Thioredoxin from Buchnera aphidicola presents a binder with a chemically mixed site. A tryptophan and several aliphatic side chains lie close to serines, lysines and glutamate, spread over loops and helices. An antibody has to cover the nonpolar surface without stripping water from polar groups and leaving them unpaired.

Target sequence: MKKNFKNLTDENFKKYILNSKKNYILVDFWASWCAPCQALSLVLEDIYNEYKKKLKIVKVDIEKNSKTVLKYSIQSIPTLILFKNNKILDKNVGSSTKEKLKLFLNQHIK

Starting antibody Fv: VH: QVQLVQSGAEVKKPGASVKVSCKAFGYTFTDHYMHWVRQAPGQGLEWVGWIDPYAGVTNYAQKFQGRVTMTRDTSISTAYMELSRLRSDDTAVYYCARLSRSPGAFDIWGQGTMVTVSS VL: DIQMTQSPSSVSASVGDRVTIACRASESVYSQKNWYQQRPGKAPQLLIYAASSLASGVPSRFSGSGSGTDFTLTINSLQPEDFATYYCQQAGVFTFTFGGGTKLEIK

This is the structural model for those sequences.
């Protein structure tokens, strides 16, 4: 079952992060030309149901959102940033396996 | 027809500043990042930086931080690059280039602007 | 910044030859890998994007390949109009870096 995660914009990113007070938020920075980004998105779809009670997954297109990209110093893609309570908890640069991604999330999501 | 047209050649003394313009035709100027690339005589291509003409956000190569300023005027679809405190090794052809959203490459280049810095 | 090391710096070949130009990135971080052709006195032109995709109007004798840090441009059956300098590029999120260039001279 395929899940389409919401794409945030420079205009709504800050508000979205602020309004998600009870949830962890995983932000996936991507671009349409990035094949590893598409592979990571499939991994995220695979694991989402295990975490969906506590986690929201959203995406940011780096070619459309230069303010957000600059604010978080996104140097390469794919990049995952994990938020809770308006704070960055952790960051993962590059592609990831399902198992590595679960380890990354389980370090923070209780 | 999609094209980028740059301002004419400049001759400057060391310590001066230069401002090169790049006017876009045939596409929506604010939909694509504009990049600047220079090429010293007989040398390779060197990336200078980019501007997002929609948001006005810029990013510069480390080598040019503090000396380069990129701006734009969306009402005339024109990007600008200003380089200050010029020195002789800034002598180069300066190109503007459009970043295509897909495929993520410089698909359209300006004709180049020769900037000569000599005492 | 990611450095792109391009080799050879020049090559001399005959019409009909196969020529291969190599480019290596200093880091294994994913970025778009592109190739440009620059004829003498002209602005560069996009030749290949995404390591292996031909830009519009580029003849099929050009091909690109590679992944990770190692990328190549191949010209099969070299033609007289292929006399030019070729540049590889990594196109990242913030930074964009070119290789040093390869001047192709036709014998």
């Amino acid at each position: 079952m395929k899940k389409n995660f919401k794409n945030l914009t420079d205009e709504n990113f800050k508000k979205y992060i602020l309004n998600s007070k009870k949830n962890y938020i995983l932000v996936d920075f991507w671009a349409s030309w990035c094949a590893p980004c598409q592979a990571l998105s499939l991994v995220l779809e695979d694991i989402y149901n295990e975490y969906k009670k506590k986690l929201k997954i959203v995406k940011v297109d780096i070619e459309k959102n230069s303010k957000t990209v600059l604010k978080y110093s996104i140097q390469s893609i794919p990049t995952l940033i994990l938020f809770k309570n308006n704070k960055i908890l952790d960051k993962n640069v590059g592609s990831s396996t399902k198992e590595k991604l679960k380890l990354f999330l389980n370090q923070h999501i209780k | 027809q999609v094209q980028l047209v740059q301002s004419g050649a400049e001759v400057k003394k060391p310590g001066a500043s230069v401002k090169v313009s790049c006017k876009a035709f045939g596409y929506t100027f604010t939909d694509h990042y504009m990049h600047w690339v220079r090429q010293a005589p007989g040398q390779g291509l060197e990336w200078v930086g980019w501007i997002d003409p929609y948001a006005g956000v810029t990013n510069y190569a480390q080598k040019f931080q503090g000396r380069v300023t990129m701006t734009r005027d969306t009402s005339i679809s024109t990007a600008y690059m200003e380089l200050s405190r010029l020195r002789s090794d800034d002598t180069a052809v300066y190109y503007c280039a459009r970043l295509s959203r897909s495929p993520g490459a410089f698909d359209i280049w300006g004709q180049g602007t020769m900037v000569t810095v000599s005492s | 910044d990611i450095q792109m090391t391009q080799s050879p710096s020049s090559v001399s070949a005959s019409v009909g030859d196969r020529v291969t130009i190599a480019c290596r990135a200093s880091e294994s971080v994913y970025s778009q890998k592109n190739w440009y052709q620059q004829r003498p006195g002209k602005a560069p032109q996009l030749l290949i994007y995404a390591a292996s995709s031909l830009a519009s109007g580029v003849p099929s004798r050009f091909s690109g390949s590679g992944s990770g840090t190692d990328f190549t441009l191949t010209i099969n059956s070299l033609q007289p109009e292929d006399f030019a300098t070729y540049y590889c590029q990594q196109a990242g999120v913030f930074t964009f870096t070119f290789g040093g260039g390869t001047k192709l001279e036709i014998k």

Antibody residues carry H: for the heavy chain or L: for the light chain, target residues have no prefix, and numbering is sequential along each chain. All structures and effects on binding come from computer models, with nothing measured. Each variant is made from, and compared with, the working design, meaning the best so far.

## Variant 1: L:A91G

L:A91 in CDR-L3 only grazes target W33, and glycine removes its methyl group. The replacement is predicted to destabilize the complex severely. No reliable binding geometry emerges, and so faint a contact hardly explains the loss. Glycine may make the loop too flexible.

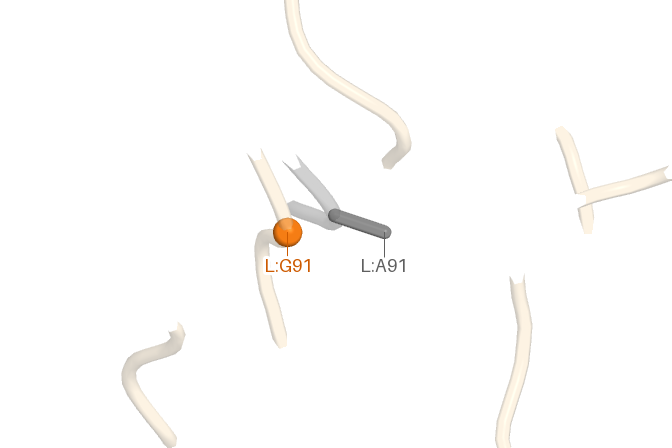
L:A91G is shown with the old side chain gray and the new one orange; target residues, blue in these close-ups, are too distant to appear here. Only one of the repeated predictions is pictured each time, with dashes for its possible hydrogen bonds; the text counts only contacts that most of the models share.

## Variant 2: L:F94H

L:F94 in CDR-L3 rests against target V69, L70, S73, I74 and Q75. Histidine, a smaller and more polar ring, is computed to be highly unfavorable here. The modelled placement becomes uncertain, but a likely cost is putting ring nitrogens against a largely hydrophobic patch.

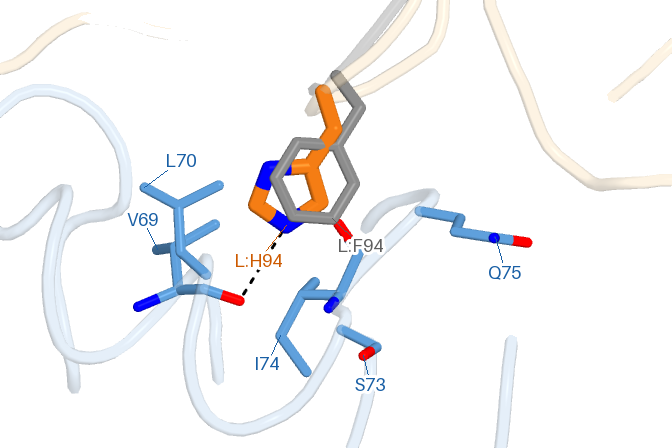
L:F94H is shown with target V69, L70, S73, I74 and Q75.

## Variant 3: L:Q32L

Leucine replaces L:Q32, a CDR-L1 residue lying against target W33. The change is predicted to be damaging, and it leaves no dependable picture of the contacts. Although leucine seems a natural partner for tryptophan, the glutamine amide may better suit the local surroundings.

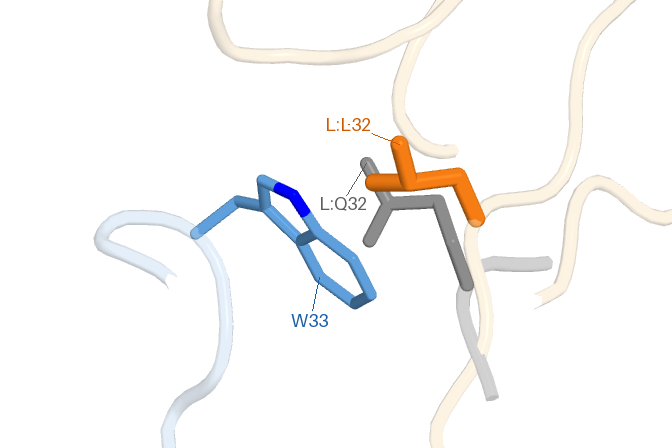
L:Q32L appears beside target W33.

## Variant 4: H:R101Y

H:R101 in CDR-H3 touches target K64, bringing positive charges together, and tyrosine substitutes a neutral ring. This is predicted to destabilize the complex greatly. Without a trustworthy bound arrangement the cause is unclear, though arginine's reach or its attraction to nearby target E63 could outweigh the repulsion.

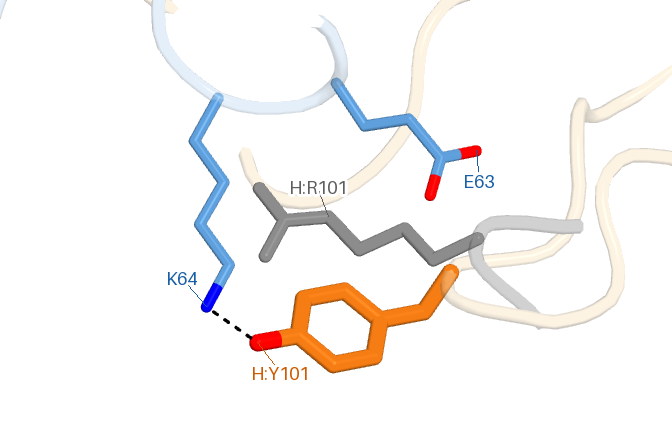
H:R101Y is drawn with target E63 and K64.

## Variant 5: L:Q32I

L:Q32, the neighbor of target W33, now becomes isoleucine, which branches next to the backbone. The result is computed to be very unfavorable, and the antibody cannot be placed with confidence. Both aliphatic replacements lose the amide, and isoleucine's branching may additionally crowd the loop.

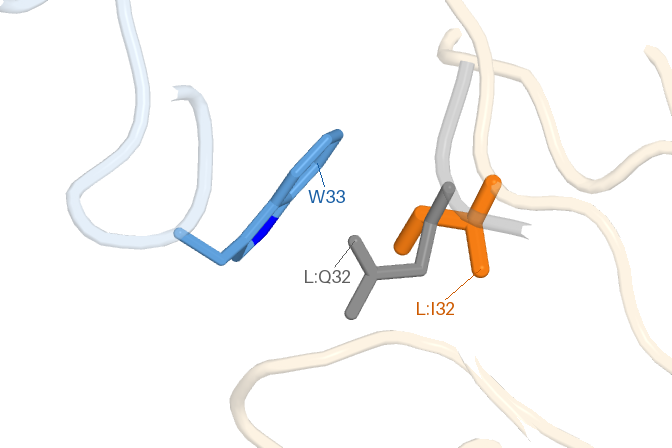
L:Q32I is shown next to target W33.

## Variant 6: L:Y30D

L:Y30 in CDR-L1 covers target W33, C34 and P36. Exchanging it for aspartate is predicted to be severely damaging. No convincing complex is obtained, plausibly because a short, strongly hydrated carboxylate cannot stand in for a broad ring on this nonpolar surface. The starting Fv is still the working design.

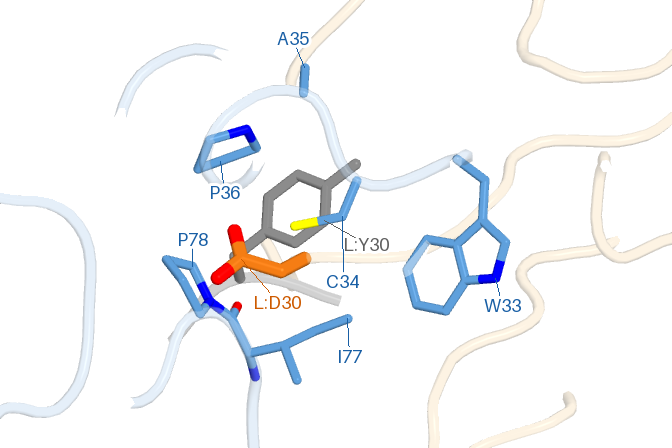
L:Y30D appears with target W33, C34, A35, P36, I77 and P78.

## Variant 7: L:F94L

Leucine takes the place of L:F94, whose ring meets target V69, L70, S73, I74 and Q75. The replacement is predicted to stabilize the complex greatly and enters the working design.

Leucine's contacts narrow to the aliphatic V69, L70 and I74. Together with the histidine result, this suggests that the patch prefers a nonpolar partner and accommodates leucine more easily than a rigid ring. Fit can matter more than the extent of contact.

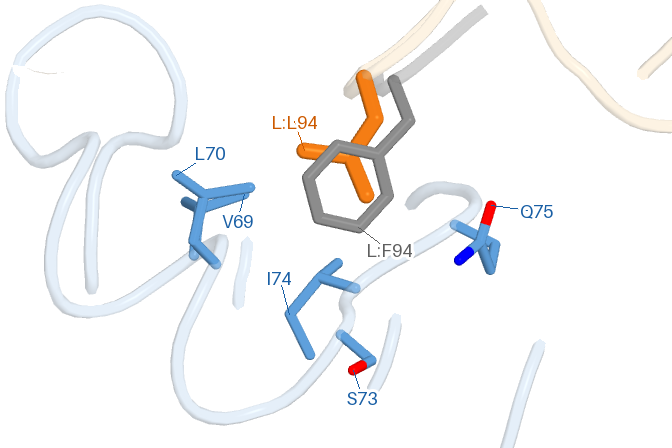
L:F94L is drawn against target V69, L70, S73, I74 and Q75.

## Variant 8: H:D52S

H:D52 in CDR-H2 sits against target S66 and forms a hydrogen bond with it. Shortening it to serine is computed to be strongly unfavorable. The bond disappears and only a glancing contact remains, although H:Y33 now meets S66. Serine is probably too short to preserve the interaction.

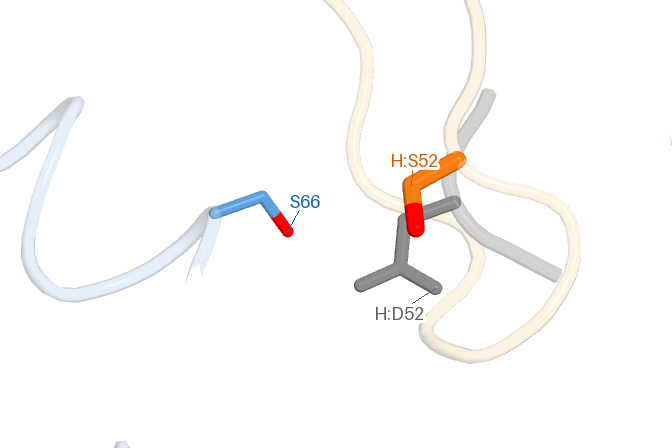
H:D52S is shown with target S66.

## Variant 9: H:P103Y

H:P103 in CDR-H3, in marginal contact with target W33, becomes tyrosine. This is predicted to be advantageous and is carried forward alongside L:F94L. Tyrosine also merely brushes W33, so the contacts do not explain the gain. Releasing proline's backbone constraint may let the loop settle differently.

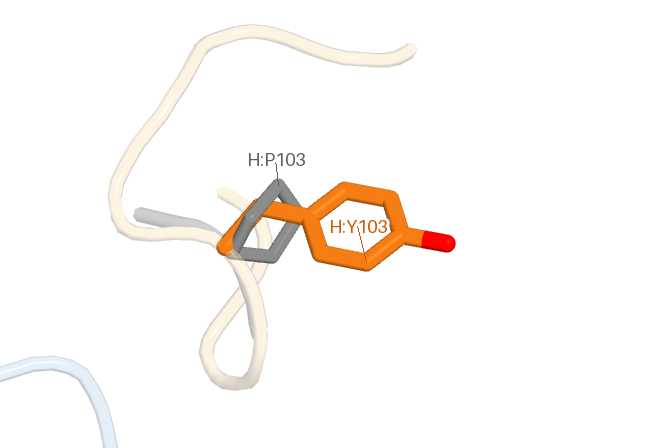
H:P103Y is shown with no target residue near enough to be drawn.

## Variant 10: H:D52Y

Tyrosine replaces H:D52, the hydrogen-bond partner of target S66. The variant is predicted to destabilize the complex substantially. The ring reaches target K64 and S66, and H:Y33 also contacts S66, but the hydrogen bond is gone. Added surface contact apparently cannot make up for a well-placed polar group.

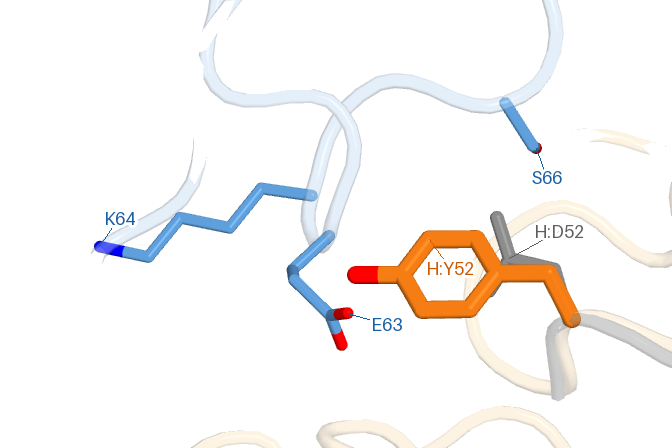
H:D52Y appears with target E63, K64 and S66.

## Variant 11: H:D52L

Leucine resembles H:D52 in branching but lacks the oxygens that allow bonding to target S66. This replacement is predicted to be highly damaging. Leucine still touches S66, as H:Y33 now does, and H:W50 gains contact with target L70. The likely penalty is covering the serine hydroxyl without offering it a partner.

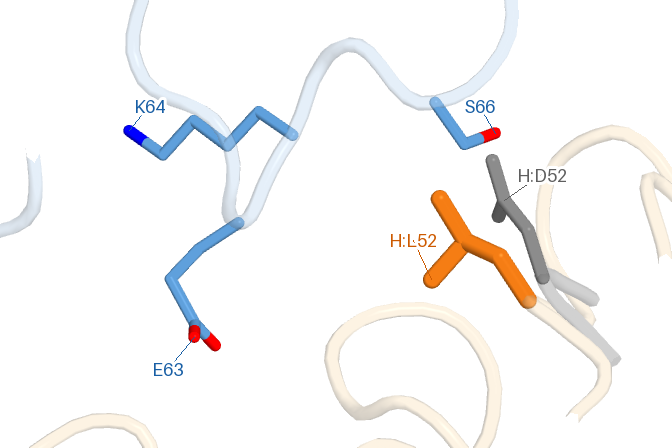
H:D52L is drawn beside target E63, K64 and S66.

## Variant 12: L:V93Q

In the working design, L:V93 of CDR-L3 nestles among target I62, I74, Q75, S76 and I77. The longer, polar glutamine is computed to be very unfavorable.

It touches I62 and V69 and makes a backbone-to-backbone hydrogen bond with Q75, which L:L94 now also contacts. However, its packing against I74, S76 and I77 is lost. That snug fit seems to be worth more than the new bond.

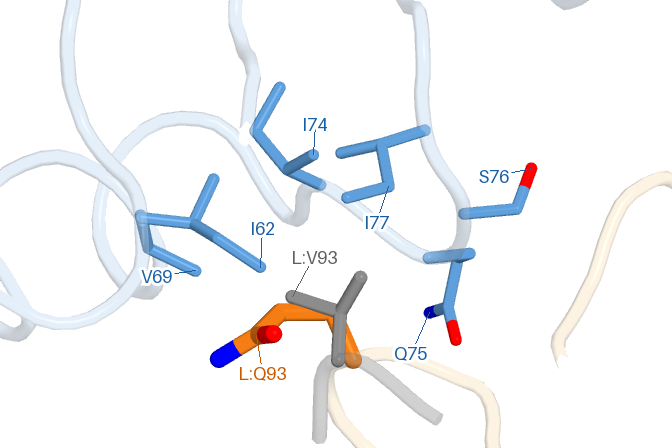
L:V93Q is shown among target I62, V69, I74, Q75, S76 and I77.

## Variant 13: H:D52N

H:D52, bonded to target S66, changes to asparagine, its neutral counterpart. This is predicted to destabilize the complex, though less than serine, tyrosine or leucine does. The hydrogen bond and contact with S66 survive, while L:Y30 loses touch with target C34. Keeping the bond probably limits the damage, with aspartate's charged carboxylate still the better acceptor.

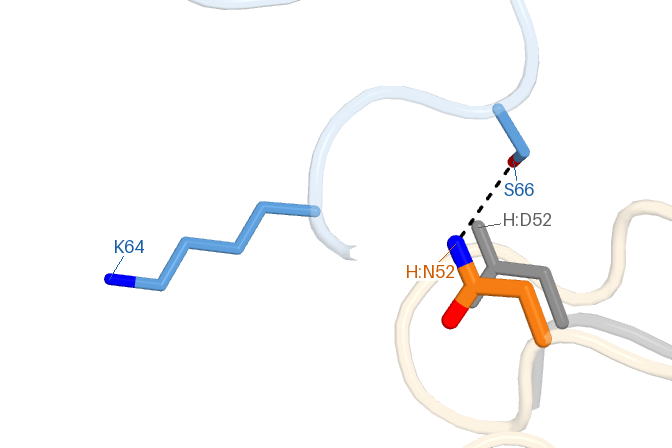
H:D52N appears next to target K64 and S66.

## Variant 14: H:L99Y

H:L99 in CDR-H3 scarcely reaches target E63, and tyrosine adds length and a hydroxyl. The change is computed to be unfavorable. Yet tyrosine forms hydrogen bonds with target W33 and E63 and lies against E63, while L:L94 picks up contact with target V69. These gains leave the outcome unexplained, though crowding or the cost of dehydrating E63 might offset them.

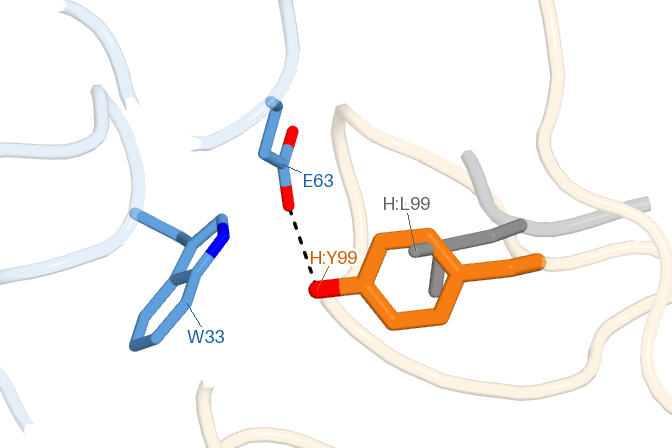
H:L99Y is drawn with target W33 and E63.

## Variant 15: H:Y33W

H:Y33 in CDR-H1 hydrogen-bonds to the backbone of target I62 and leans on E63. Tryptophan is predicted to be tolerated here, with essentially no change, so the working design keeps tyrosine.

The new ring bonds to the E63 backbone instead and touches E63 and S66, while L:L94 gains contact with target V69. It looks like an even trade between aromatic hydrogen-bond donors.

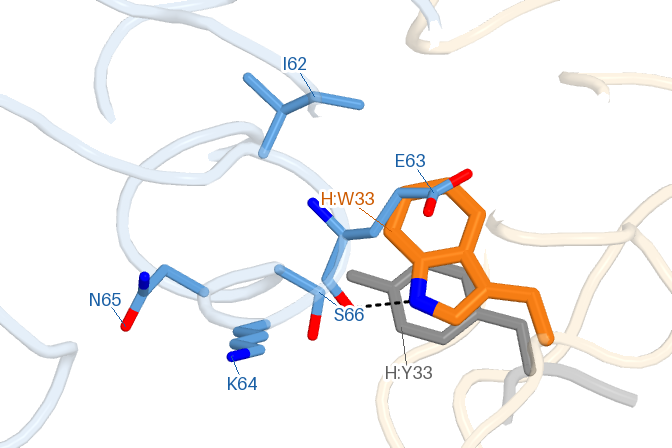
H:Y33W is shown with target I62, E63, K64, N65 and S66.

## Variant 16: H:Y33K

A flexible, positively charged lysine replaces H:Y33, removing the ring beside target E63 and the hydroxyl bonded to the I62 backbone. The replacement is predicted to stabilize the complex and joins the working design.

Lysine forms a salt bridge with E63, and H:W50 gains contact with target L70. Pairing the glutamate's charge probably serves better than covering it with either aromatic ring.

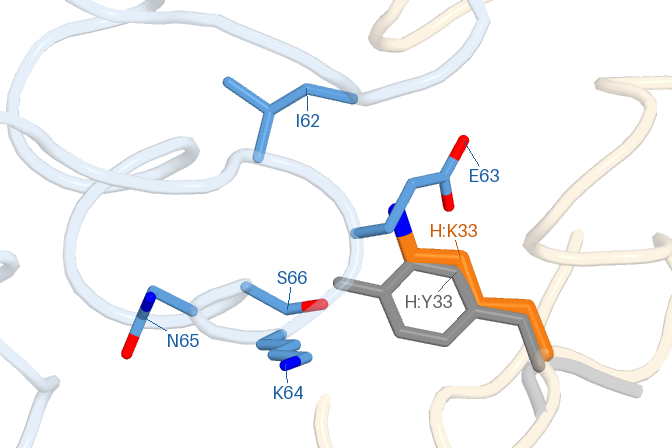
H:Y33K appears with target I62, E63, K64, N65 and S66.

## The resulting design and the site's preferences

The best design combines L:F94L, H:P103Y and H:Y33K. It is computed to be far more favorable than the start, and its interface is modelled with confidence.

Final sequence: VH: QVQLVQSGAEVKKPGASVKVSCKAFGYTFTDHKMHWVRQAPGQGLEWVGWIDPYAGVTNYAQKFQGRVTMTRDTSISTAYMELSRLRSDDTAVYYCARLSRSYGAFDIWGQGTMVTVSS VL: DIQMTQSPSSVSASVGDRVTIACRASESVYSQKNWYQQRPGKAPQLLIYAASSLASGVPSRFSGSGSGTDFTLTINSLQPEDFATYYCQQAGVLTFTFGGGTKLEIK

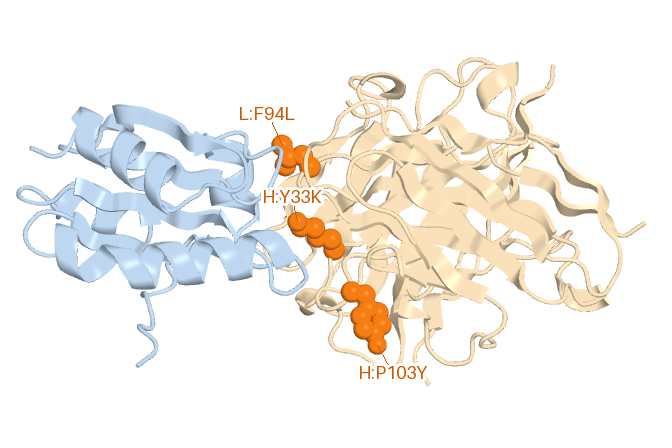
The whole final complex shows the target in pale blue, the antibody in pale orange, and the side chains that differ from the start as orange spheres.

On the light chain, the predictions favor well-fitted nonpolar contacts: a compact valine at L:93 against target I62 and the stretch from I74 to I77, and leucine at L:94 against L70, S73 and I74. They favor the ring of L:Y30 over W33, C34 and P36, where in the final model this tyrosine also bonds to the W33 backbone. Nearby, glutamine is preferred at L:32 and alanine at L:91.

On the heavy chain, they favor specific polar partners: a carboxylate at H:52 for target S66 and a positive lysine at H:33 for E63. H:W50, H:A55, H:V57 and H:N59 together cover S66, K67 and L70, although no variant tests them. Arginine at H:101, despite neighboring K64, and tyrosine at H:103 are preferred for less certain reasons.

The predictions argue against polar replacements at L:93 and L:94, aspartate at L:30, aliphatic residues at L:32, glycine at L:91, tyrosine at H:99 or H:101, and giving up the H:52 carboxylate. At this site, matching shape and charge is expected to help binding more than simply adding contacts.